Student: The target is the host attachment protein from Halomonas.

Target sequence: MKRYIIAADAARARIFTQEKNGDVQEIDSLVHTESREHPGDLRTGGSGGVDDSAGQGIRQSDKSVTTMQNESLVFAKEVAEYMRKARTQNQTDSFIVFSAPKFLGDLREKLDSVTRGMIVKTVDKDVSKDSEQQIAEKLRNI

Starting minibinder: SAELYREFARRFVELLRAIKGMPVQEQKDRFYLFMNEVQERLGDSEAAFSFYEYLLEQFPAFLEAQQ

Predicted starting complex, target first:
């Protein structure tokens, strides 16, 4: 069976294939773009409207947390769409996901039920800086 | 619990009987939907992952036996 490995967090995802002989190859990567912000725009108002609230700056930590949660869910949707496309194009038979529980929960929320069922294993390890060989070694040890 | 594993093992056999002879893509979709339900009920334990791998071994063999 062909297997895709998804190593993801709220900022990026690295996609690998693993062949029968255990070889691991990175075939793609996704990087979260700040969907509500441009590089020159640092305002993070929770309403997403125009800046018409004079004297009402960013003063609520709850809005900052909600914005980070929304950005995580936006990227989780992008990763989920990648995974669904891989399923519908018959590029893989299963997934292994390396992710912390928070992002994994966000990802599962954005996946359709069929694609979610293709995840055979989840691993709570940060492999964002791992080489293909280090990923292969970790796969042998799970 | 062991009771849930037995329940899902029985339901897996029933699934295979119900989907036999359908188009291959529909059989796959039905199987992955079943896997999603199993994962929601059994979670992330090591025993649960062993059960998932067992199902993922049995289903391709079932598809191949129909060809």
């Amino acid at each position: 069976m062909k297997r895709y490995i998804i190593a993801a967090d709220a900022a990026r995802a690295r996609i690998f294939t693993q062949e029968k002989n255990g070889d691991v190859q990175e075939i793609d990567s996704l990087v979260h773009t700040e969907s509500r912000e441009h590089p020159g725009d640092l305002r993070t108002g929770g309403s997403g409207g125009v800046d018409d609230s004079a004297g009402q700056g960013i003063r609520q930590s709850d809005k900052s947390v909600t914005t980070m949660q929304n950005e995580s869910l936006v990227f989780a949707k992008e990763v989920a769409e990648y995974m669904r496309k891989a399923r519908t194009q018959n590029q893989t038979d299963s997934f292994i996901v390396f992710s912390a529980p928070k992002f994994l929960g966000d990802l599962r929320e954005k996946l359709d039920s069929v694609t979610r069922g293709m995840i055979v294993k989840t691993v709570d390890k940060d492999v964002s800086k791992d080489s293909e060989q280090q990923i292969a070694e970790k796969l042998r040890n799970i | 619990s062991a009771e849930l594993y037995r329940e899902f093992a029985r339901r897996f056999v029933e699934l295979l009987r119900a989907i036999k002879g359908m188009p291959v893509q529909e059989q796959k979709d039905r199987f992955y939907l079943f896997m999603n339900e199993v994962q929601e009920r059994l979670g992330d334990s090591e025993a649960a992952f062993s059960f998932y791998e067992y199902l993922l071994e049995q289903f391709p063999a079932f598809l191949e036996a129909q060809q």

All structures and changes in binding here are computed predictions, unconfirmed by measurement. What does N36H+F49D do to the binder?

Tutor: Binder Asn36 rests against target Ser113 and Arg116, and binder Phe49 against target Lys121. This candidate is predicted to bind far worse, and its placement on the target is uncertain. Either replacement could be responsible. The starting design remains the baseline, the best design so far, on which each candidate is built.

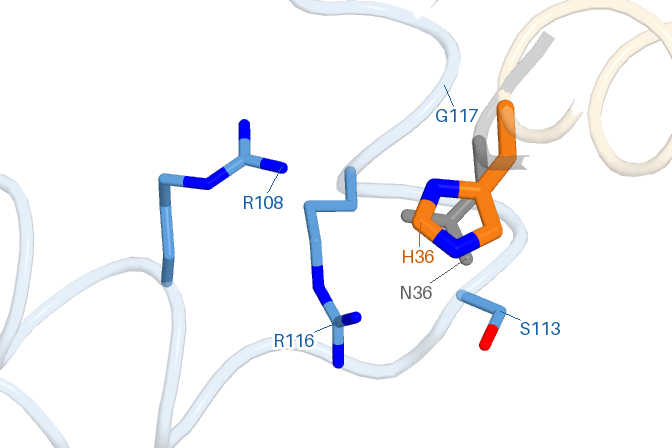
N36H near target Ser113 and Arg116, with the old side chain gray, the new one orange and target residues blue. The close-ups each come from a single predicted structure, whose polar contacts are dashed; the text counts only contacts that most of the models share.

Student: What about L4E+A47L?

Tutor: Neither Leu4, in the binder's first helix, nor Ala47, in its third, has a steady target contact. The modelled interaction gets much weaker, with no reliable bound arrangement. Contacts don't explain this, though the binder's own fold may be disturbed.

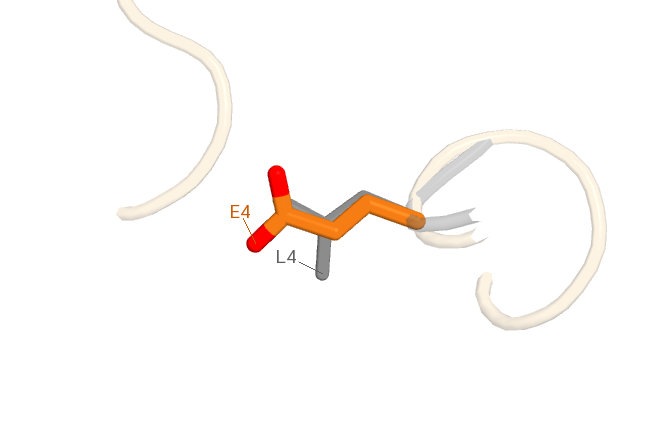
L4E overlaid on the baseline pose, with no target residue close enough to draw.

Student: And N36W+Q39W, in the second helix?

Tutor: Binder Asn36 lies against target Ser113 and Arg116, while binder Gln39 hydrogen-bonds to the backbone of target Ile119. The pair is predicted to diminish binding sharply, leaving no clear docking position. Two tryptophans may be too bulky where smaller amides fit.

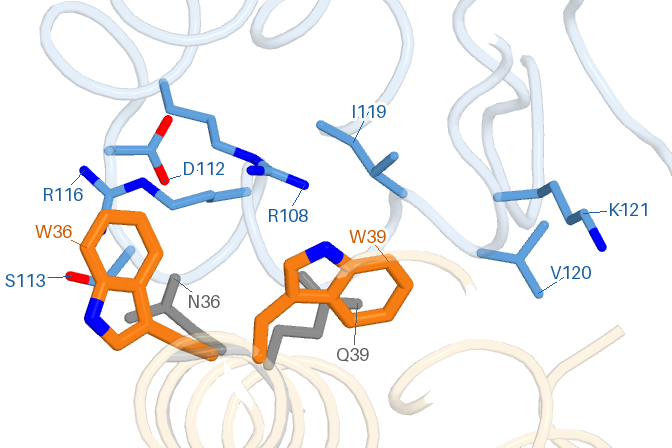
N36W+Q39W overlaid on the baseline pose, near target Ser113, Arg116 and Ile119.

Student: How does M35L+D44R fare?

Tutor: Binder Met35 covers target Gly117, and Asp44, in a binder loop, grazes target Thr122. The candidate is predicted to bind much worse, and its contacts cannot be trusted. Leucine's branched shape or the charge reversal could each be at fault.

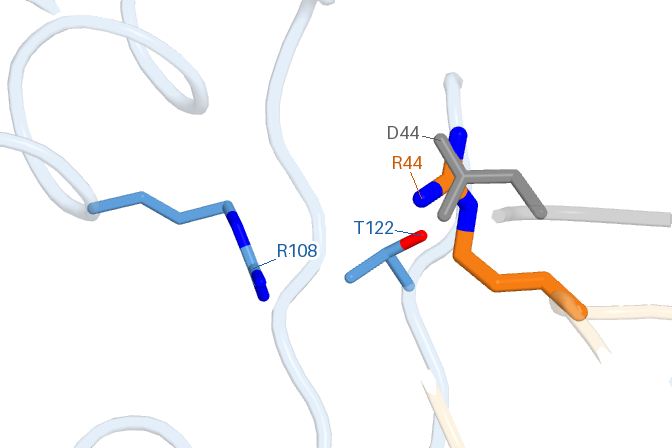
D44R with target Arg108 and Thr122.

Student: What does M35S do alone?

Tutor: Binder Met35, over target Gly117, is now the only residue changed. The modelled interaction gets far weaker, with no settled placement. Glycine has no side chain, so a long, flexible methionine probably fills space above it that serine cannot reach.

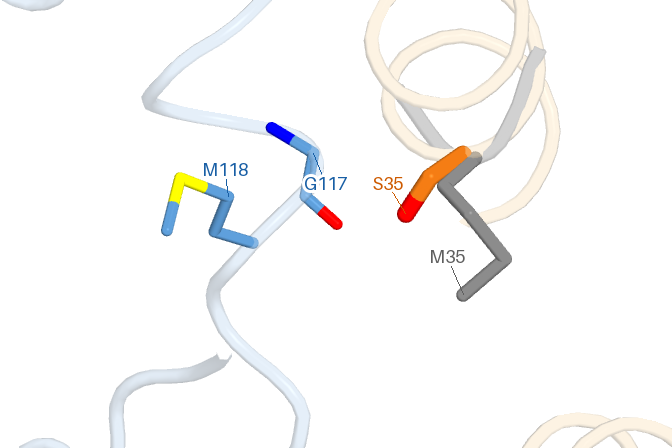
M35S overlaid on the baseline pose, with target Gly117 and Met118.

Student: And D29S?

Tutor: Binder Asp29 forms a salt bridge with target Arg87. Serine is predicted to diminish binding greatly, and the complex becomes uncertain. Losing the charge pair is a plausible cause.

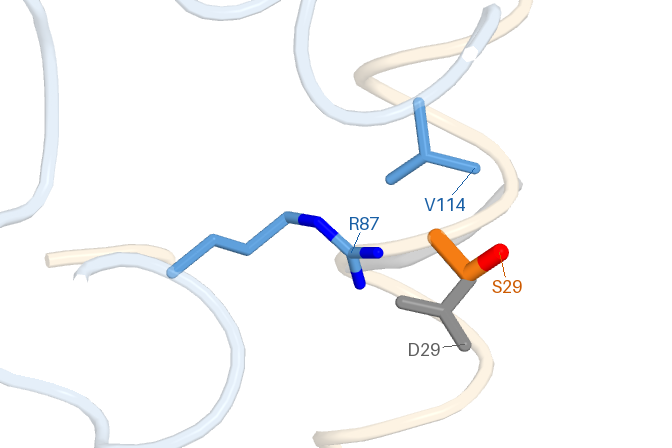
D29S overlaid on the baseline pose, with target Arg87 and Val114.

Student: What happens with F49L+L56Y?

Tutor: In the binder's third helix, Phe49 meets target Lys121 and Leu56 meets target Val120. This candidate is predicted to bind far worse and has no dependable pose. Tyrosine may crowd a spot suited to leucine, but its effect cannot be separated from that of F49L.

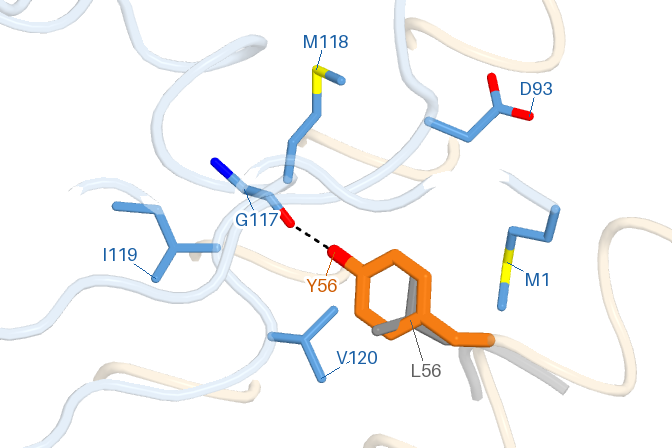
L56Y with target Met1, Asp93 and Val120.

Student: What about Y52R+E53Q?

Tutor: Binder Tyr52 only brushes target Val120, and binder Glu53 has no consistent partner. The pair is predicted to boost binding and becomes the baseline. Arg52 hydrogen-bonds to the backbone of target Val120, and Gln53 nestles against that valine, while binder Gln39 loses its bond to target Ile119. Arginine's long hydrogen-bond donor and the neutral glutamine may engage this loop better, though neither earns the credit alone.

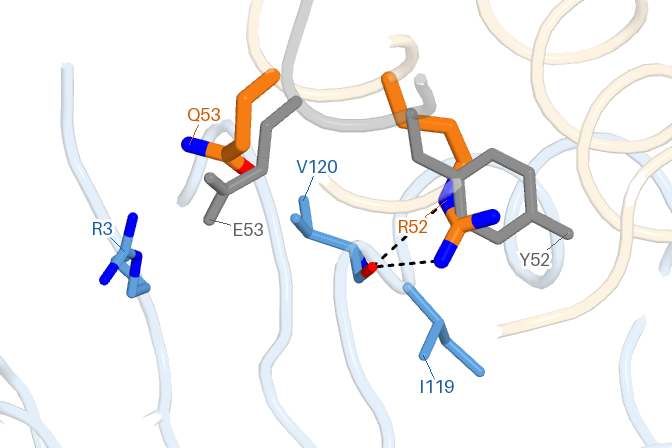
Y52R+E53Q with target Arg3, Ile119 and Val120.

Student: From that baseline, what does L56V do?

Tutor: Binder Leu56 now touches target Met1 and Val120. Predicted binding is about the same, so the baseline keeps leucine. Valine holds both contacts, although binder Arg52 and Gln53 lose their hold on target Val120. A smaller aliphatic side chain seems acceptable here.

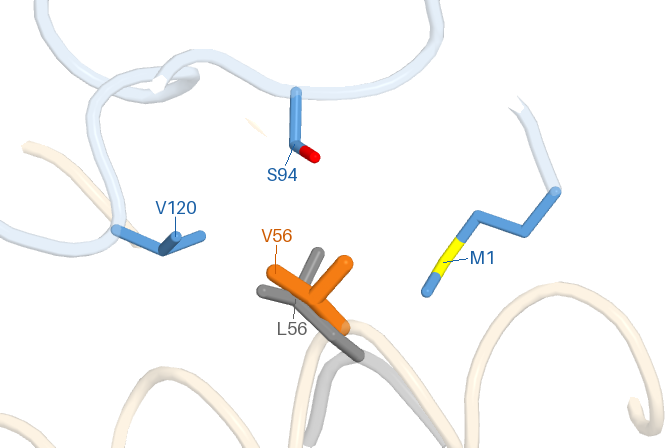
L56V with target Met1, Ser94 and Val120.

Student: And N36S+Q53N?

Tutor: Binder Asn36 sits against target Ser113 and Arg116, and binder Gln53 against target Val120. The modelled interaction gets much weaker. Ser36 only skims target Ser113 and Gly117, and binder Leu33 comes away from target Ser113 and Val114. Hydrogen bonds appear from Asn53 to target Arg3 and from binder Gln39 to the backbone of target Arg116, but they apparently cannot repay the lost packing.

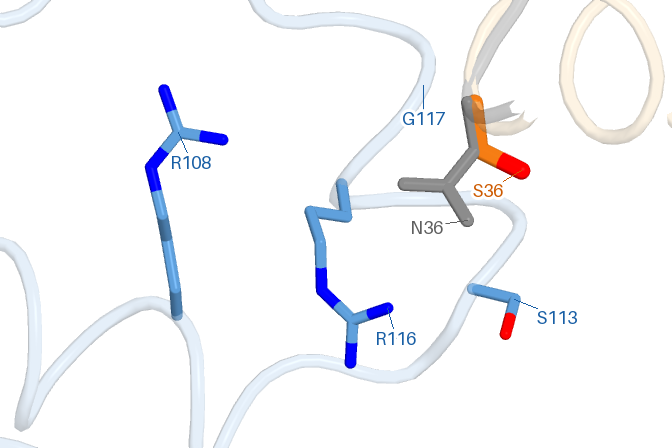
N36S with target Ser113, Arg116 and Gly117.

Student: How does R52F compare?

Tutor: Binder Arg52 donates a hydrogen bond to the backbone of target Val120. The candidate is predicted to bind worse. Phe52 leans on the valine, while binder Gln53 loses its contact there. Phenylalanine's ring cannot supply that bond, and since tyrosine also belongs to a less favored design, arginine's reach and polarity may suit this position better.

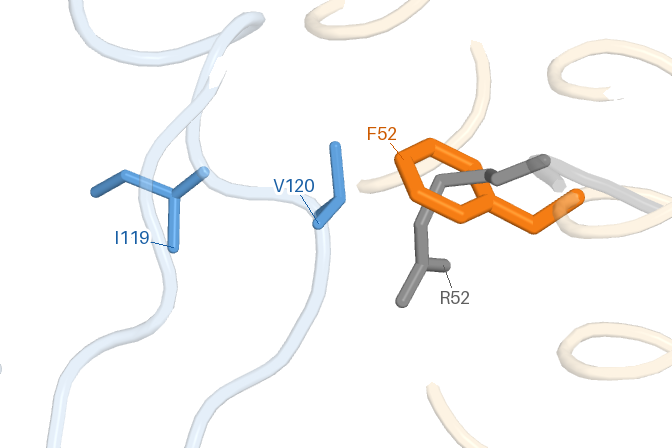
R52F with target Ile119 and Val120.

Student: What about D29F+L56V?

Tutor: Binder Asp29 pairs with target Arg87, and binder Leu56 contacts target Met1 and Val120. Together the replacements are predicted to diminish binding severely, with no trustworthy placement. Because L56V alone changes little, suspicion falls on D29F, which, like D29S, removes the negative charge.

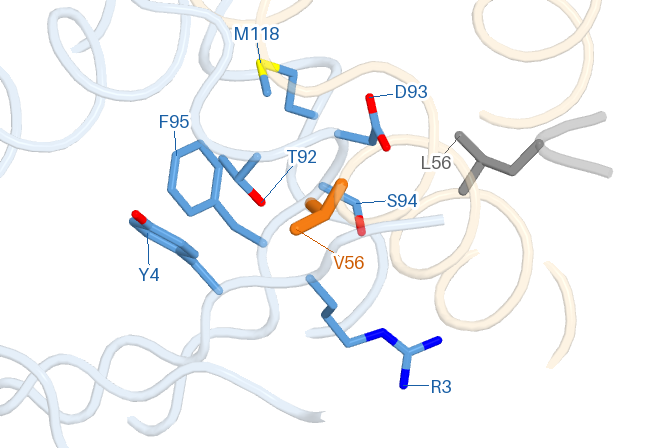
L56V overlaid on the baseline pose, near target Asp93, Ser94 and Met118.

Student: And D29E+N36R?

Tutor: Binder Asp29 has its bridge to target Arg87, and binder Asn36 adjoins target Ser113 and Arg116. This candidate is predicted to bind far worse, and where it sits is unclear. Glutamate keeps the charge but adds length, while arginine brings bulk and positive charge near target Arg116. Either could spoil the fit.

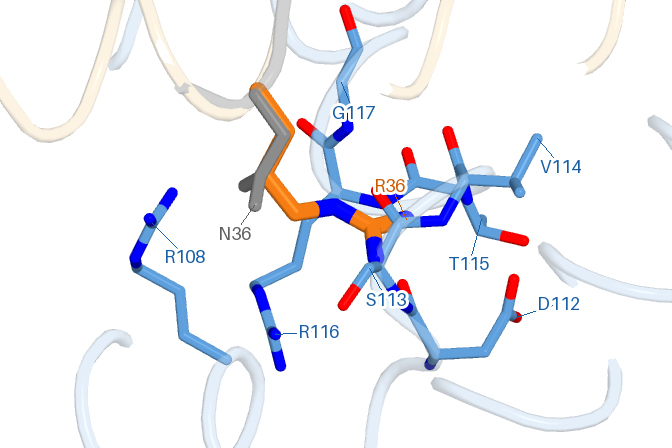
N36R overlaid on the baseline pose, near target Arg108, Ser113 and Arg116.

Student: What does E40V do?

Tutor: In this baseline, binder Glu40 makes only glancing contact with target Arg116. The modelled interaction is essentially unchanged, and the replacement is not kept. Val40 has no steady partner, while binder Gln39 gains a hydrogen bond to target Arg108. The acid at position 40 looks dispensable.

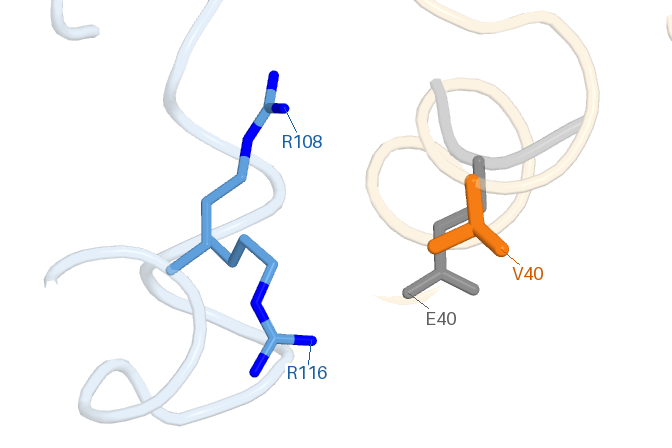
E40V with target Arg108 and Arg116.

Student: And E40F?

Tutor: Starting from the same light contact with target Arg116, phenylalanine is predicted to diminish binding greatly, leaving no well-defined complex. Valine also removes the charge and is tolerated, so the ring's size or shape is the likelier problem.

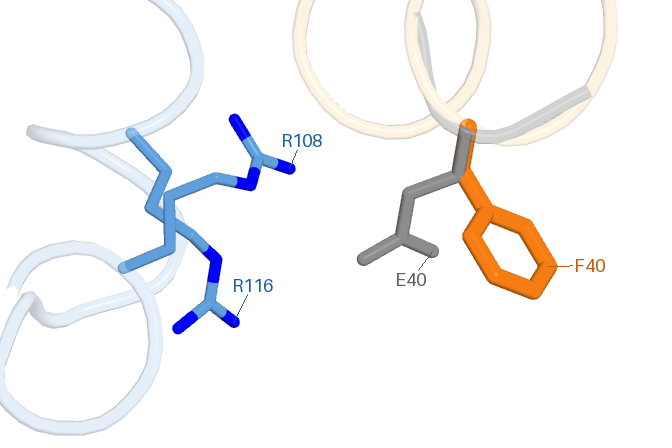
E40F overlaid on the baseline pose, with target Arg108 and Arg116.

Student: What happens with F49Q?

Tutor: Binder Phe49 lies across target Val120 and Lys121. The modelled interaction gets much stronger, and this becomes the baseline. Gln49 still rests on Lys121 and hydrogen-bonds to both the backbone and side chain of target Thr122. An amide can donate and accept hydrogen bonds, which probably suits this strand better than a ring does. Meanwhile, binder Gln39 settles against target Arg108, and binder Arg52 loses its backbone bond and sits near that same arginine, despite their like charges.

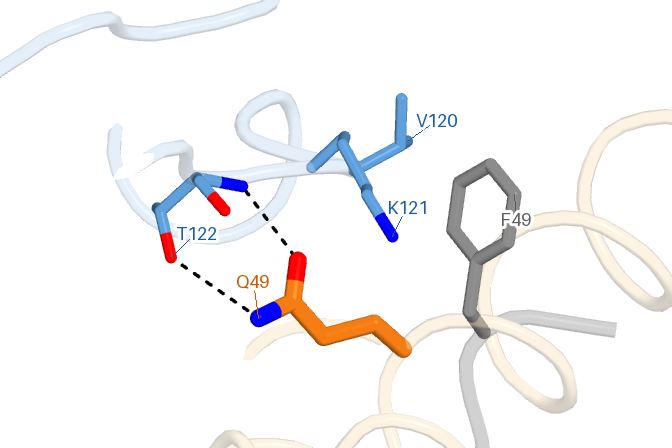
F49Q with target Val120, Lys121 and Thr122.

Student: How about Q49R+Q53K?

Tutor: Binder Gln49 engages target Lys121 and Thr122, and binder Gln53 touches target Val120. The candidate is predicted to bind much worse, with no credible pose. Added positive charge near target Lys121 may be repelled, and the amide's hydrogen bonds may be lost too.

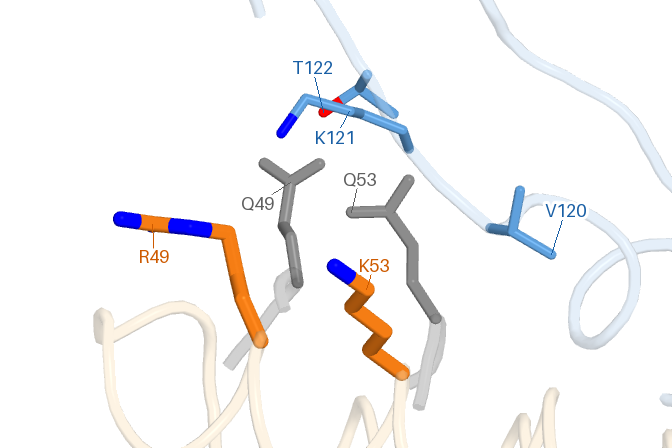
Q49R+Q53K with target Val120, Lys121 and Thr122.

Student: And Y32L+L33F?

Tutor: Binder Tyr32 hydrogen-bonds to the backbone of target Asp93 and lies on target Val114 and Met118. Binder Leu33 covers target Ser113 and Val114. The modelled interaction gets far weaker, and the new contacts are uncertain. Leucine lacks tyrosine's hydroxyl and flat ring, and phenylalanine may crowd the target helix, but their effects are not separated.

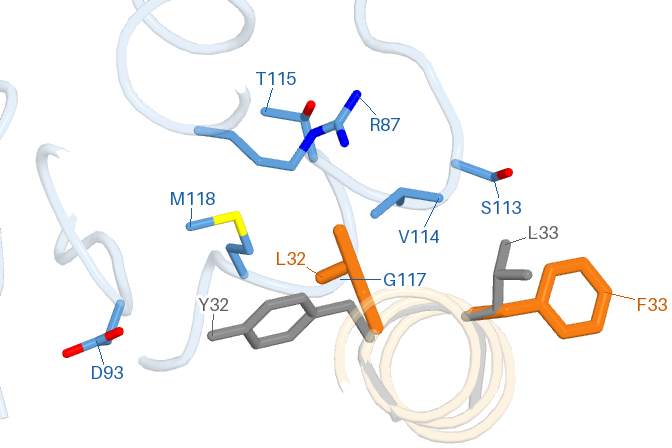
Y32L+L33F overlaid on the baseline pose, near target Asp93, Ser113, Val114 and Met118.

Student: What does E40Q+Q53E do?

Tutor: In the current baseline, binder Glu40 forms a salt bridge with target Arg116, and binder Gln53 rests on target Val120. The pair is predicted to boost binding and becomes the baseline. Gln40 only grazes target Arg116, while Glu53 brushes target Val120 and Lys121. These lighter contacts don't explain the gain. Negative charge may be more useful near Lys121, but neither replacement is isolated.

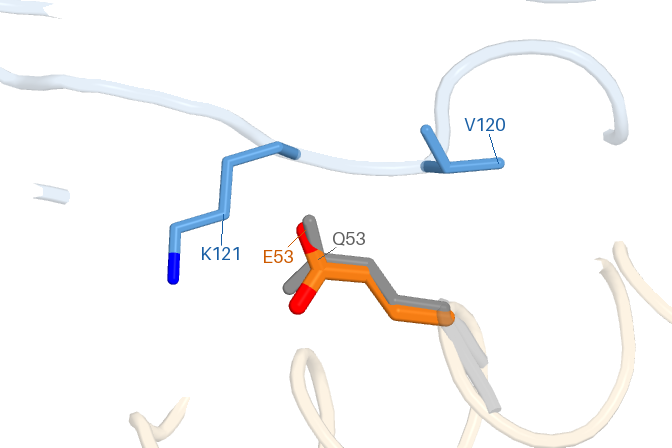
Q53E with target Val120 and Lys121.

Student: Which design comes out best overall?

Tutor: That latest baseline, which is predicted to bind far better than the start. It carries E40Q+F49Q+Y52R, with position 53 back at its original glutamate.

Final sequence: SAELYREFARRFVELLRAIKGMPVQEQKDRFYLFMNEVQQRLGDSEAAQSFREYLLEQFPAFLEAQQ

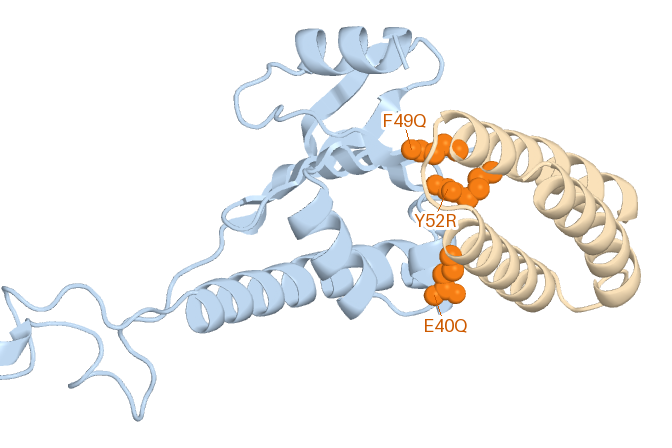
The final complex, with the target pale blue, the binder pale orange and side chains that differ from the start as orange spheres.

Student: So what does this target want from a binder?

Tutor: The predictions favor a closely fitted second helix: aromatic Tyr32 reaching target Asp93, Val114 and Met118, aliphatic Leu33 on target Ser113 and Val114, long Met35 over target Gly117, and compact Asn36 hydrogen-bonding to target Arg116. They also favor keeping binder Asp29, although its bridge to target Arg87 is not among the final contacts.

On the third helix, the clearest preference is glutamine at 49, bonding to target Thr122. Position 52 favors arginine over phenylalanine, though its backbone bond does not persist, and 56 accepts leucine or valine against target Met1 and Val120. Between these regions, target Arg108 meets binder Gln39 and forms a salt bridge with binder Asp44.

The predictions argue against serine at binder position 35, a neutral residue at 29 and phenylalanine at 40. Less certainly, since the evidence comes from paired replacements, they discourage resizing Asn36, altering Tyr32 and Leu33, and adding positive charge at 44, 49 or 53 beside this arginine- and lysine-rich surface.